# A minibinder meets the Norzivirales coat protein

The target is a coat protein from Norzivirales.

Target sequence: MTFVSDLSVTGGAQTGFTSPVWILVADTPPNAYSKQYACTSSTGTVGVQRYHTGSDPFTVTMERPASFKTPGTVNPATGQLGNVQRNVFTFRVRKGVKPLSGQSPQTMQMEMKISIPAGADSADADSIRAALSLLIGQLNEQSAGIGDALVSGVL

Starting binder: SMEIEVKMDGKDPEGIEFMMALMPMFLAEMAESPEEKKLAKVMLEGMREGMPGPAAENVRKLLEALENS

Co-folded model of the target and the binder:
Amino acid sequence: MTFVSDLSVTGGAQTGFTSPVWILVADTPPNAYSKQYACTSSTGTVGVQRYHTGSDPFTVTMERPASFKTPGTVNPATGQLGNVQRNVFTFRVRKGVKPLSGQSPQTMQMEMKISIPAGADSADADSIRAALSLLIGQLNEQSAGIGDALVSGVL
Amino acid sequence: SMEIEVKMDGKDPEGIEFMMALMPMFLAEMAESPEEKKLAKVMLEGMREGMPGPAAENVRKLLEALENS
Repeated sequence: MTFVSDLSVTGGAQTGFTSPVWILVADTPPNAYSKQYACTSSTGTVGVQRYHTGSDPFTVTMERPASFKTPGTVNPATGQLGNVQRNVFTFRVRKGVKPLSGQSPQTMQMEMKISIPAGADSADADSIRAALSLLIGQLNEQSAGIGDALVSGVL
Repeated sequence: SMEIEVKMDGKDPEGIEFMMALMPMFLAEMAESPEEKKLAKVMLEGMREGMPGPAAENVRKLLEALENS
């Protein structure tokens, strides 16, 4: 088995990009329950692209729960679970972006948190699958539209 | 109830594409115990259903690998 240290991500079409492929290299993660990758090159992204440097980040960070949570037990007196713990997954992208041509980059940050009640994957897997299918489907179908709206300010 | 929060503080949408492309791989790689693998499998199955064909095929391969690990 050949170990591959680089990752490639195929992006969707955006205004000015056609079939973009981003090359990601393992970077130092913020903690033991996460991974971080730096974008160091790309293809299909003709134009000005700045890749990751120490002062101009282009990273993706992914974090799992530090410890996996399970559901508690039902209180026999009330028939209710108590405080239900959550398994939280965090996904973050940082990208240096210039607020004005000729200026130093500032860090743009995008973050997604997916918080799943412990036990729901056993008790109600269909609901988890449905929610993620909807989220991913909407983001995938509207990624170019979201990009244009953010740039133009028109939704 | 399941909560999903997405925060954006810029004008570069490529971050969404990175999250969508890398989330399945991360979920599959970081699941160690049988219980973690079960949660990861459920999440991957849901994400696959929301993806276009090429991305869905990549997730299918990850599901196969997860089941065999």

Nothing here is measured in a lab: all structures and binding effects are computational predictions.

## The binder's strand and first helix

What does changing the binder's methionine 8 to isoleucine do to the strength of the complex?

Prediction: nothing notable. The pose shifts, but either side chain rests against the target's Met110, so this strand position seems to tolerate both hydrophobic shapes. The starting design remains the parent sequence.

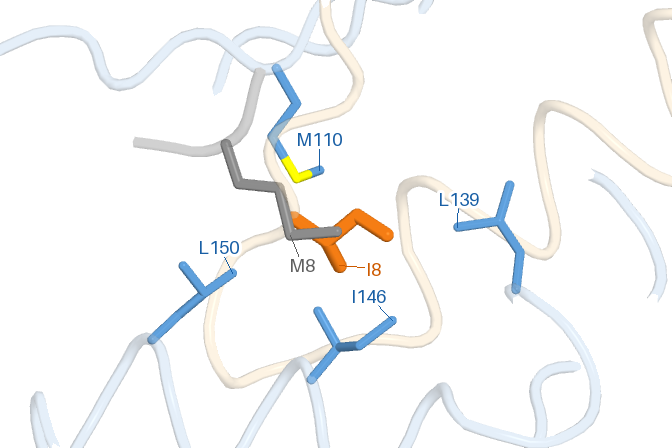
Methionine 8 to isoleucine near target Met110 and Leu139, with the old binder overlaid on the new pose (old side chain gray, new orange, target blue). Here and below, any dashes link polar atoms that lie close in one sampled model; some don't hold up in repeat predictions, and the text doesn't count them.

Do glutamate 17 to isoleucine and leucine 39 to lysine strengthen the binder's hold?

Prediction: no, binding gets much weaker, and no reliable pose emerges. Isoleucine cannot make Glu17's hydrogen bonds to target Gly12 and Gln14. Lysine brings a charge to where Leu39 meets target Phe68, Phe89 and Ile116. Either could be responsible.

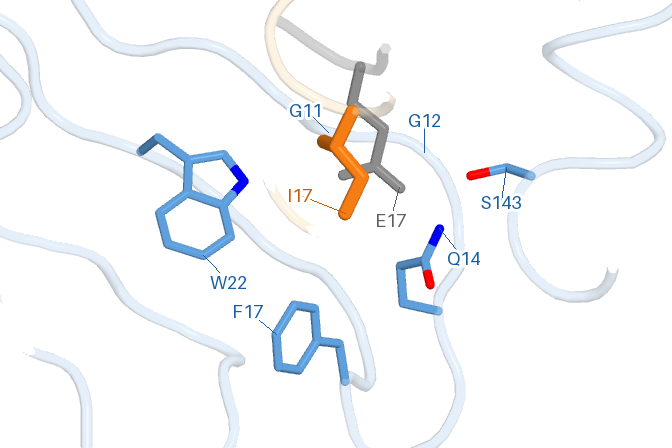
Glutamate 17 to isoleucine near target Gly12 and Gln14.

Is leucine 22 to methionine bad news for binding?

Prediction: no, binding rises. This first-helix residue keeps target Val9, Leu24 and Val60 and trades Met62 for Tyr37. A longer, flexible side chain may fit this hydrophobic patch better. The variant becomes the parent sequence.

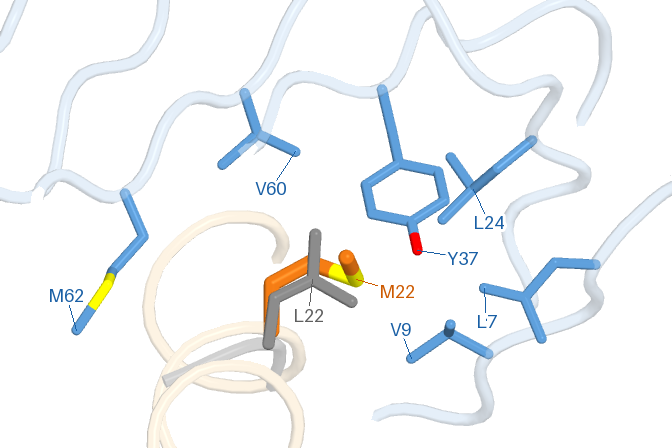
Leucine 22 to methionine among target Leu24, Tyr37, Val60 and Met62.

Can valine 6 to glutamate and methionine 22 to leucine go in without losing binding?

Prediction: no, binding likely drops. Glu6 gives up valine's contact with target Met112, Leu22 misses Tyr37, and the pose moves. A charge probably suits this greasy strand site poorly, though the earlier gain is also being undone.

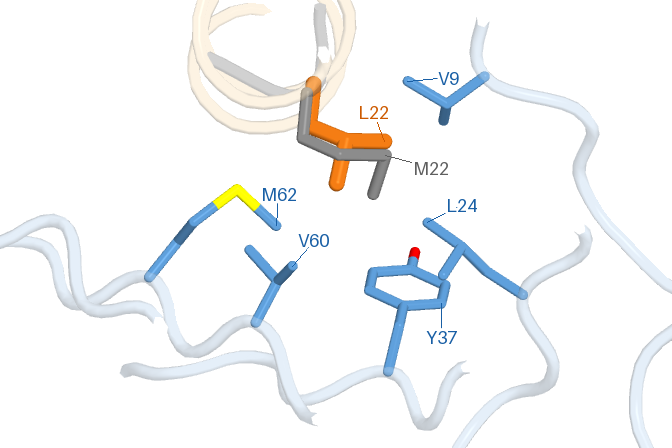
Methionine 22 to leucine near target Tyr37, Val60 and Met62.

What do valine 6 to leucine and glutamate 17 to glutamine do to the complex?

Prediction: they strengthen it. Leu6 offers target Met112 a larger hydrophobic partner, while uncharged Gln17 stays beside target Gln14 and hydrogen-bonds to Asn140. Their contributions cannot be separated, and both join the parent sequence.

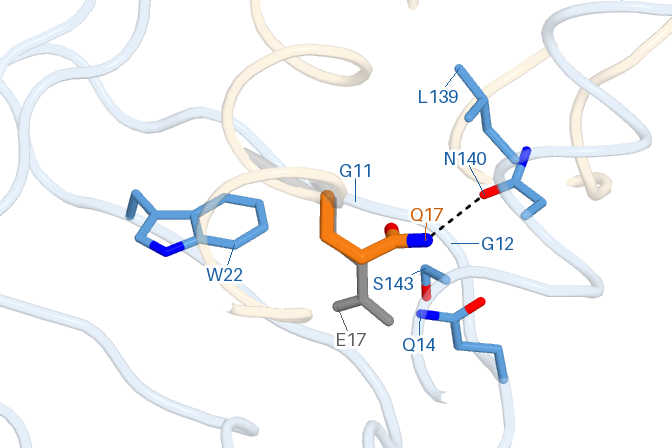
Glutamate 17 to glutamine near target Gln14 and Asn140.

Does methionine 19 to phenylalanine tighten the hold?

Prediction: no, binding gets much weaker. The ring keeps target Phe91, Val93 and Met112 but loses Arg92 and Met110, and binder Ile16 slips off target Leu139. In these surroundings, a rigid ring may fit less easily than methionine.

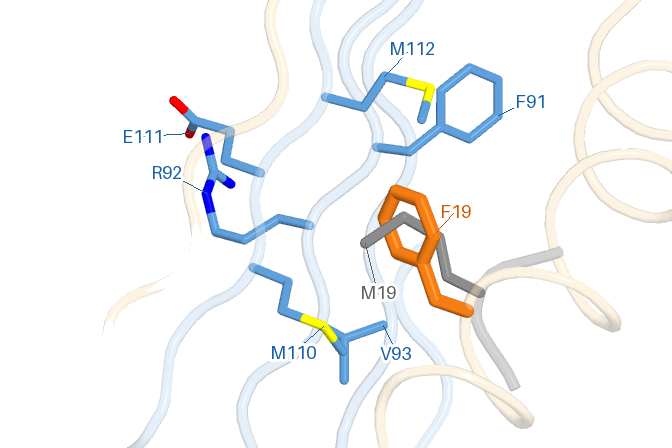
Methionine 19 to phenylalanine near target Phe91, Val93 and Met112.

## The helices and the loop after the strand

Are phenylalanine 26 to tyrosine, glutamate 35 to isoleucine, glutamate 45 to aspartate and asparagine 58 to arginine bad news?

Prediction: yes, binding suffers. Tyr26 adds hydrogen bonds to the target backbone at Tyr37 and Val60. However, Ile35 only grazes target Phe68, the shorter Asp45 loses the salt bridge to Arg129, and Arg58 finds no lasting partner. New hydrogen bonds do not guarantee a net gain.

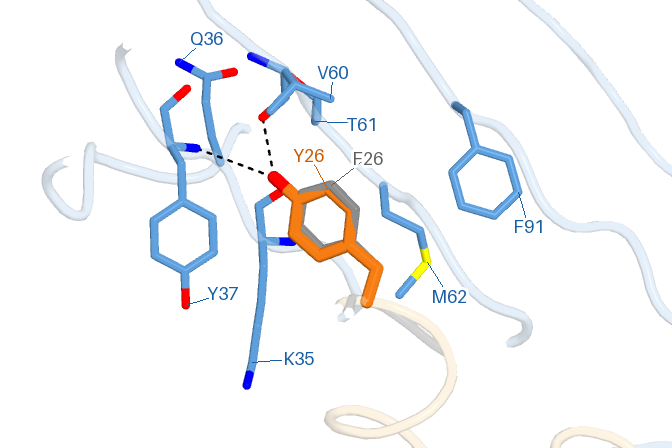
Phenylalanine 26 to tyrosine near target Tyr37 and Val60.

Can lysine 11 to alanine, proline 13 to alanine, methionine 19 to phenylalanine and phenylalanine 26 to methionine go in without losing binding?

Prediction: yes, binding should improve. Ala11, in the loop, trades target Gly147 for Met108 and Met110, while position 13 stays peripheral. Phe19 now retains Met110, and Met26 keeps the old ring's partners except Phe91. The binder's strand also gains backbone pairing with the target's tail at Leu155.

Phe19 alone scores poorly, so context evidently matters. Perhaps the slimmer Met26 makes room, as both sites lie near target Phe91. All four mutations enter the parent sequence.

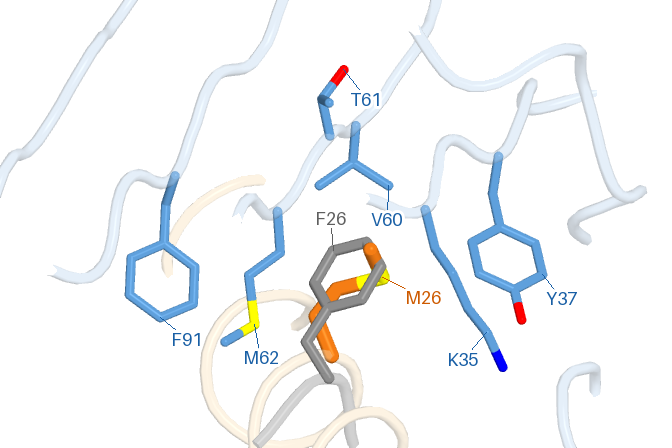
Phenylalanine 26 to methionine near target Tyr37, Met62 and Phe91.

What do alanine 11 to proline, alanine 13 to proline, methionine 25 to lysine and lysine 38 to arginine do to the complex?

Prediction: they weaken it sharply. Pro11 leaves target Met108 and Met110, and Lys25 leaves Leu7. Pro13 meets target Ser143, and Arg38 preserves the links to Asp121 and Ser122. The lost hydrophobic contacts are plausible causes.

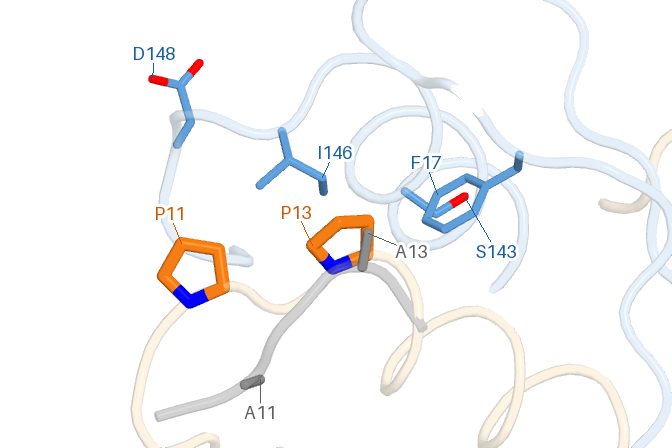
Alanines 11 and 13 to proline near target Phe17 and Ser143, with the old binder overlaid on the new pose.

Do methionine 26 to phenylalanine and glutamate 35 to tryptophan strengthen the hold?

Prediction: no, binding gets much weaker. Phe26 loses target Lys35, Trp35 keeps Phe68, and contacts with the target's tail fall away. Crowding between binder Phe19 and Phe26 would fit the earlier results, but the tryptophan clouds that reading.

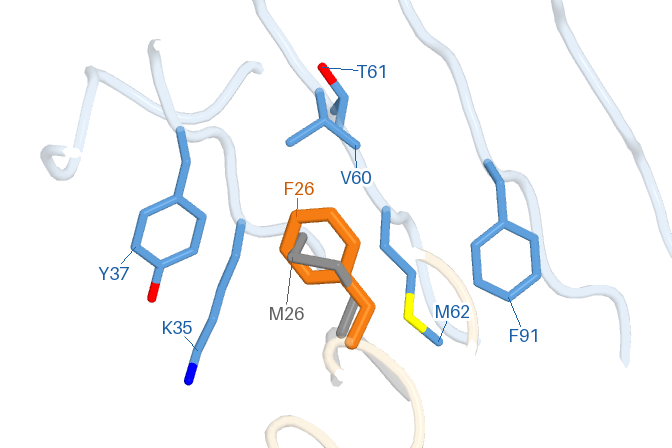
Methionine 26 to phenylalanine near target Tyr37, Val60 and Met62.

Are leucine 6 to asparagine and lysine 38 to serine bad news?

Prediction: yes, binding suffers badly. Polar Asn6 abandons target Met112, Leu139 and Val151, including the backbone pairing with Val151. In the second helix, Ser38 replaces the salt bridge to target Asp121 with a hydrogen bond. Both probably cost something.

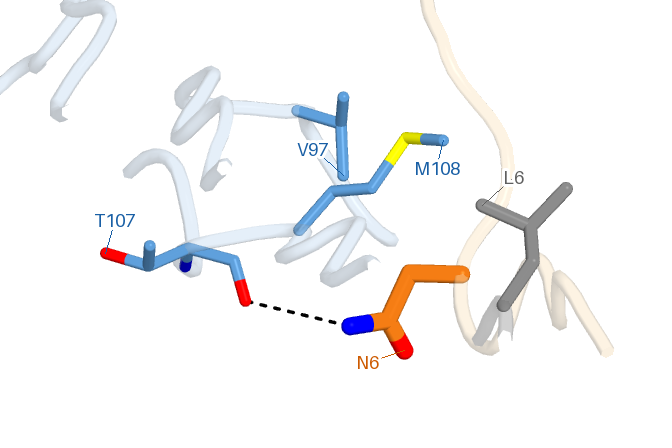
Leucine 6 to asparagine with target Val97, Thr107 and Met108, the old binder overlaid on the new pose.

Can methionine 20 to phenylalanine go in without losing binding?

Prediction: no, binding likely drops steeply. The ring keeps target Leu139 and swaps Asn140 for Met112 and Ile136, while contacts with the target's tail are lost. It finds hydrophobic neighbors but may be too bulky for the site.

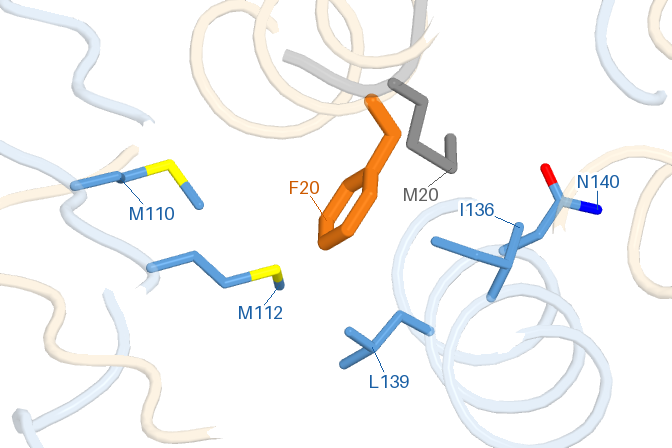
Methionine 20 to phenylalanine near target Met112, Ile136 and Leu139.

What does alanine 11 to proline do on its own?

Prediction: it weakens the complex. Proline loses target Met110 and only brushes Met108, and the binder's strand stops pairing with target Val151 and Leu155. Proline's constrained backbone may distort the loop.

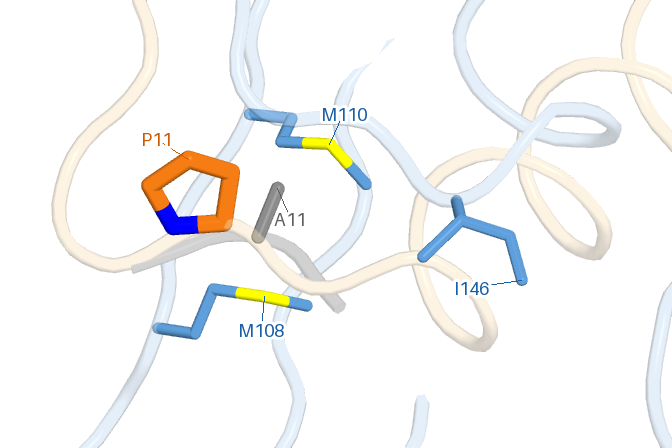
Alanine 11 to proline near target Met108 and Met110.

## The hydrophobic face and its edges

Do glutamate 3 to asparagine, phenylalanine 19 to leucine, methionine 20 to threonine and leucine 27 to isoleucine strengthen the hold?

Prediction: no, binding gets weaker. Asn3 keeps its backbone pairing with target Ser115 but loses Val154. Leu19 loses target Met110 and Met112, Thr20 trades Asn140 for Ile136, and Ile27 loses Phe89. Together they seem to leave the hydrophobic surface underfilled.

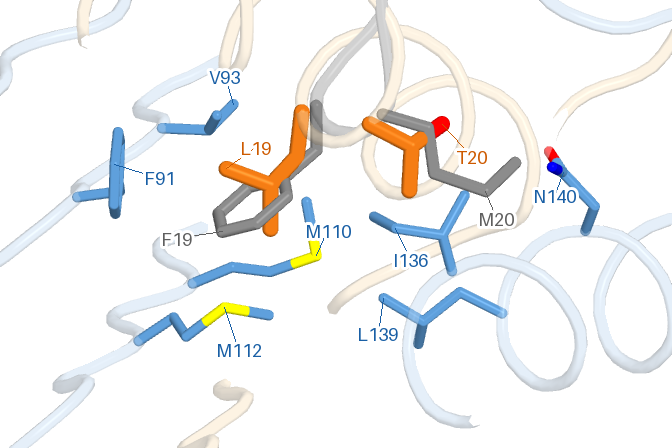
Phenylalanine 19 to leucine and methionine 20 to threonine near target Phe91, Met112 and Leu139.

Is proline 54 to threonine bad news?

Prediction: no, it's neutral news, and the parent sequence stays. This third-helix position loses its contact with target Thr10 at no apparent cost. Some contacts with the target's tail vanish too, so their loss alone cannot explain the declines in other variants.

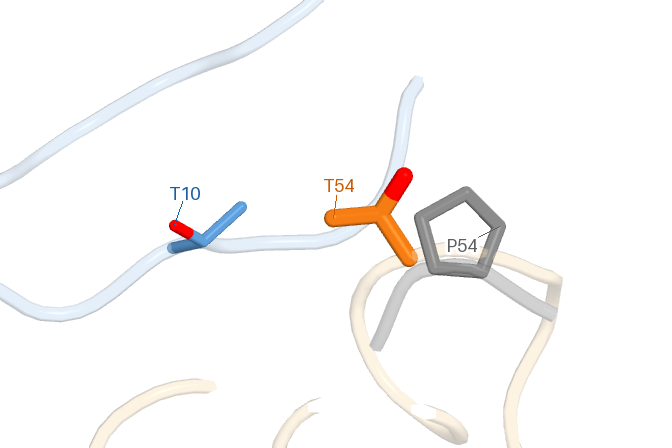
Proline 54 to threonine near target Thr10.

Can methionine 8 to phenylalanine, phenylalanine 18 to methionine, glutamate 35 to asparagine and glutamate 36 to alanine go in without losing binding?

Prediction: no, binding likely drops. Phe8 keeps target Met110 and reaches Leu139 but no longer pairs with Ala149. Met18 retains the ring's partners, though it may fill their pocket less fully. Asn35 and Ala36 retreat from target Phe68, and the salt bridge from binder position 36 to Arg64 disappears.

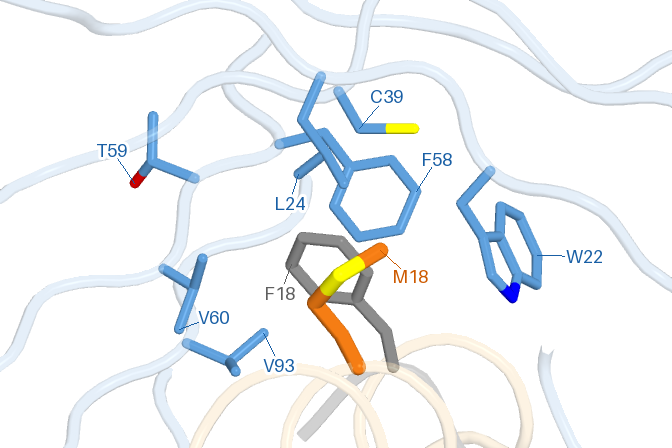
Phenylalanine 18 to methionine among target Trp22, Phe58 and Val93.

What do isoleucine 16 to asparagine, phenylalanine 18 to tyrosine, phenylalanine 19 to tyrosine and leucine 27 to glutamine do to the complex?

Prediction: they weaken it sharply, leaving no trustworthy pose. The original residues cover hydrophobic target side chains, including Leu139, Trp22, Val93 and Phe89. Every replacement adds a polar group, which is probably costly to bury there.

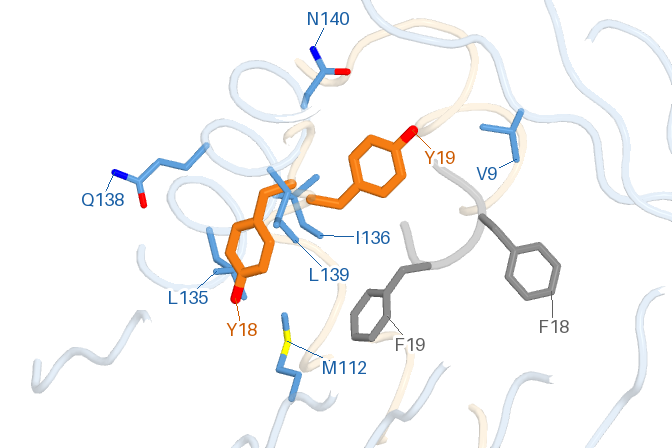
Phenylalanines 18 and 19 to tyrosine with target Met112, Ile136 and Leu139, the variant overlaid on the earlier design's pose.

Do alanine 11 to proline, glutamine 17 to leucine, lysine 38 to arginine and glutamate 49 to proline strengthen the hold?

Prediction: no, binding gets much weaker. Pro11 again leaves the target's methionines, and Leu17 cannot keep glutamine's hydrogen bond to target Ser143. Arg38 preserves its contacts. Pro49 hardly meets the target but may disturb the second helix. Only Pro11 has been shown to be unfavorable alone.

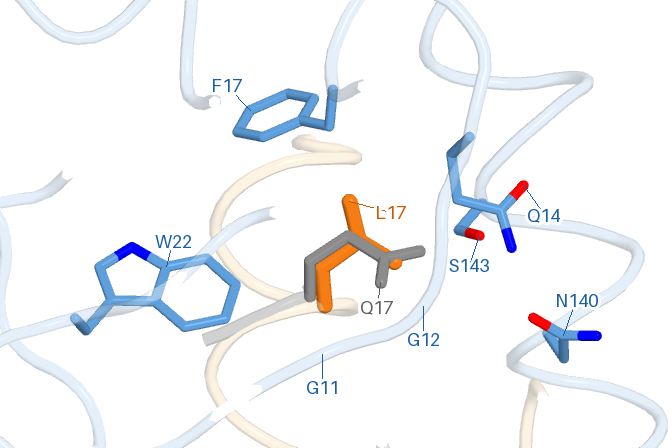
Glutamine 17 to leucine near target Phe17, Trp22 and Ser143.

## What this target wants

The best design, predicted to bind far better than the start, carries the mutations to Leu6, Ala11, Ala13, Gln17, Phe19, Met22 and Met26.

Final binder: SMEIELKMDGADAEGIQFFMAMMPMMLAEMAESPEEKKLAKVMLEGMREGMPGPAAENVRKLLEALENS

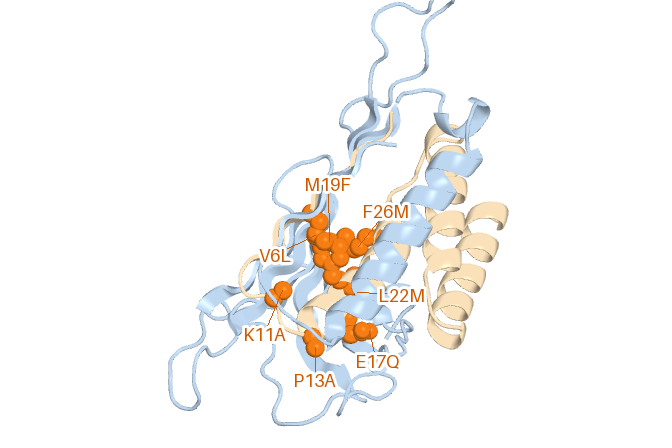
The final complex, with the target pale blue, the binder pale orange and changed side chains as orange spheres.

The predictions favor a binder strand that pairs with target residues 109–115 on one side and the target's tail on the other. It should present hydrophobic side chains at positions 4, 6 and 8, followed by a small Ala11 against target Met108 and Met110.

On the first helix, they favor nonpolar Ile16, Phe18 and Leu27, flexible methionines at 20 and 22, and polar Gln17. Phe19 is favored only alongside the mutations that accompany it, Met26 among them. The second helix keeps hydrophobic Leu39, with Glu36, Lys38 and Glu45 forming salt bridges to target Arg64, Asp121 and Arg129.

The clearest things to avoid are proline at binder position 11, phenylalanine at 20, and phenylalanine at 19 introduced alone. The predictions also argue against polar groups on the hydrophobic face and against broken salt bridges, though that evidence comes from combined mutations.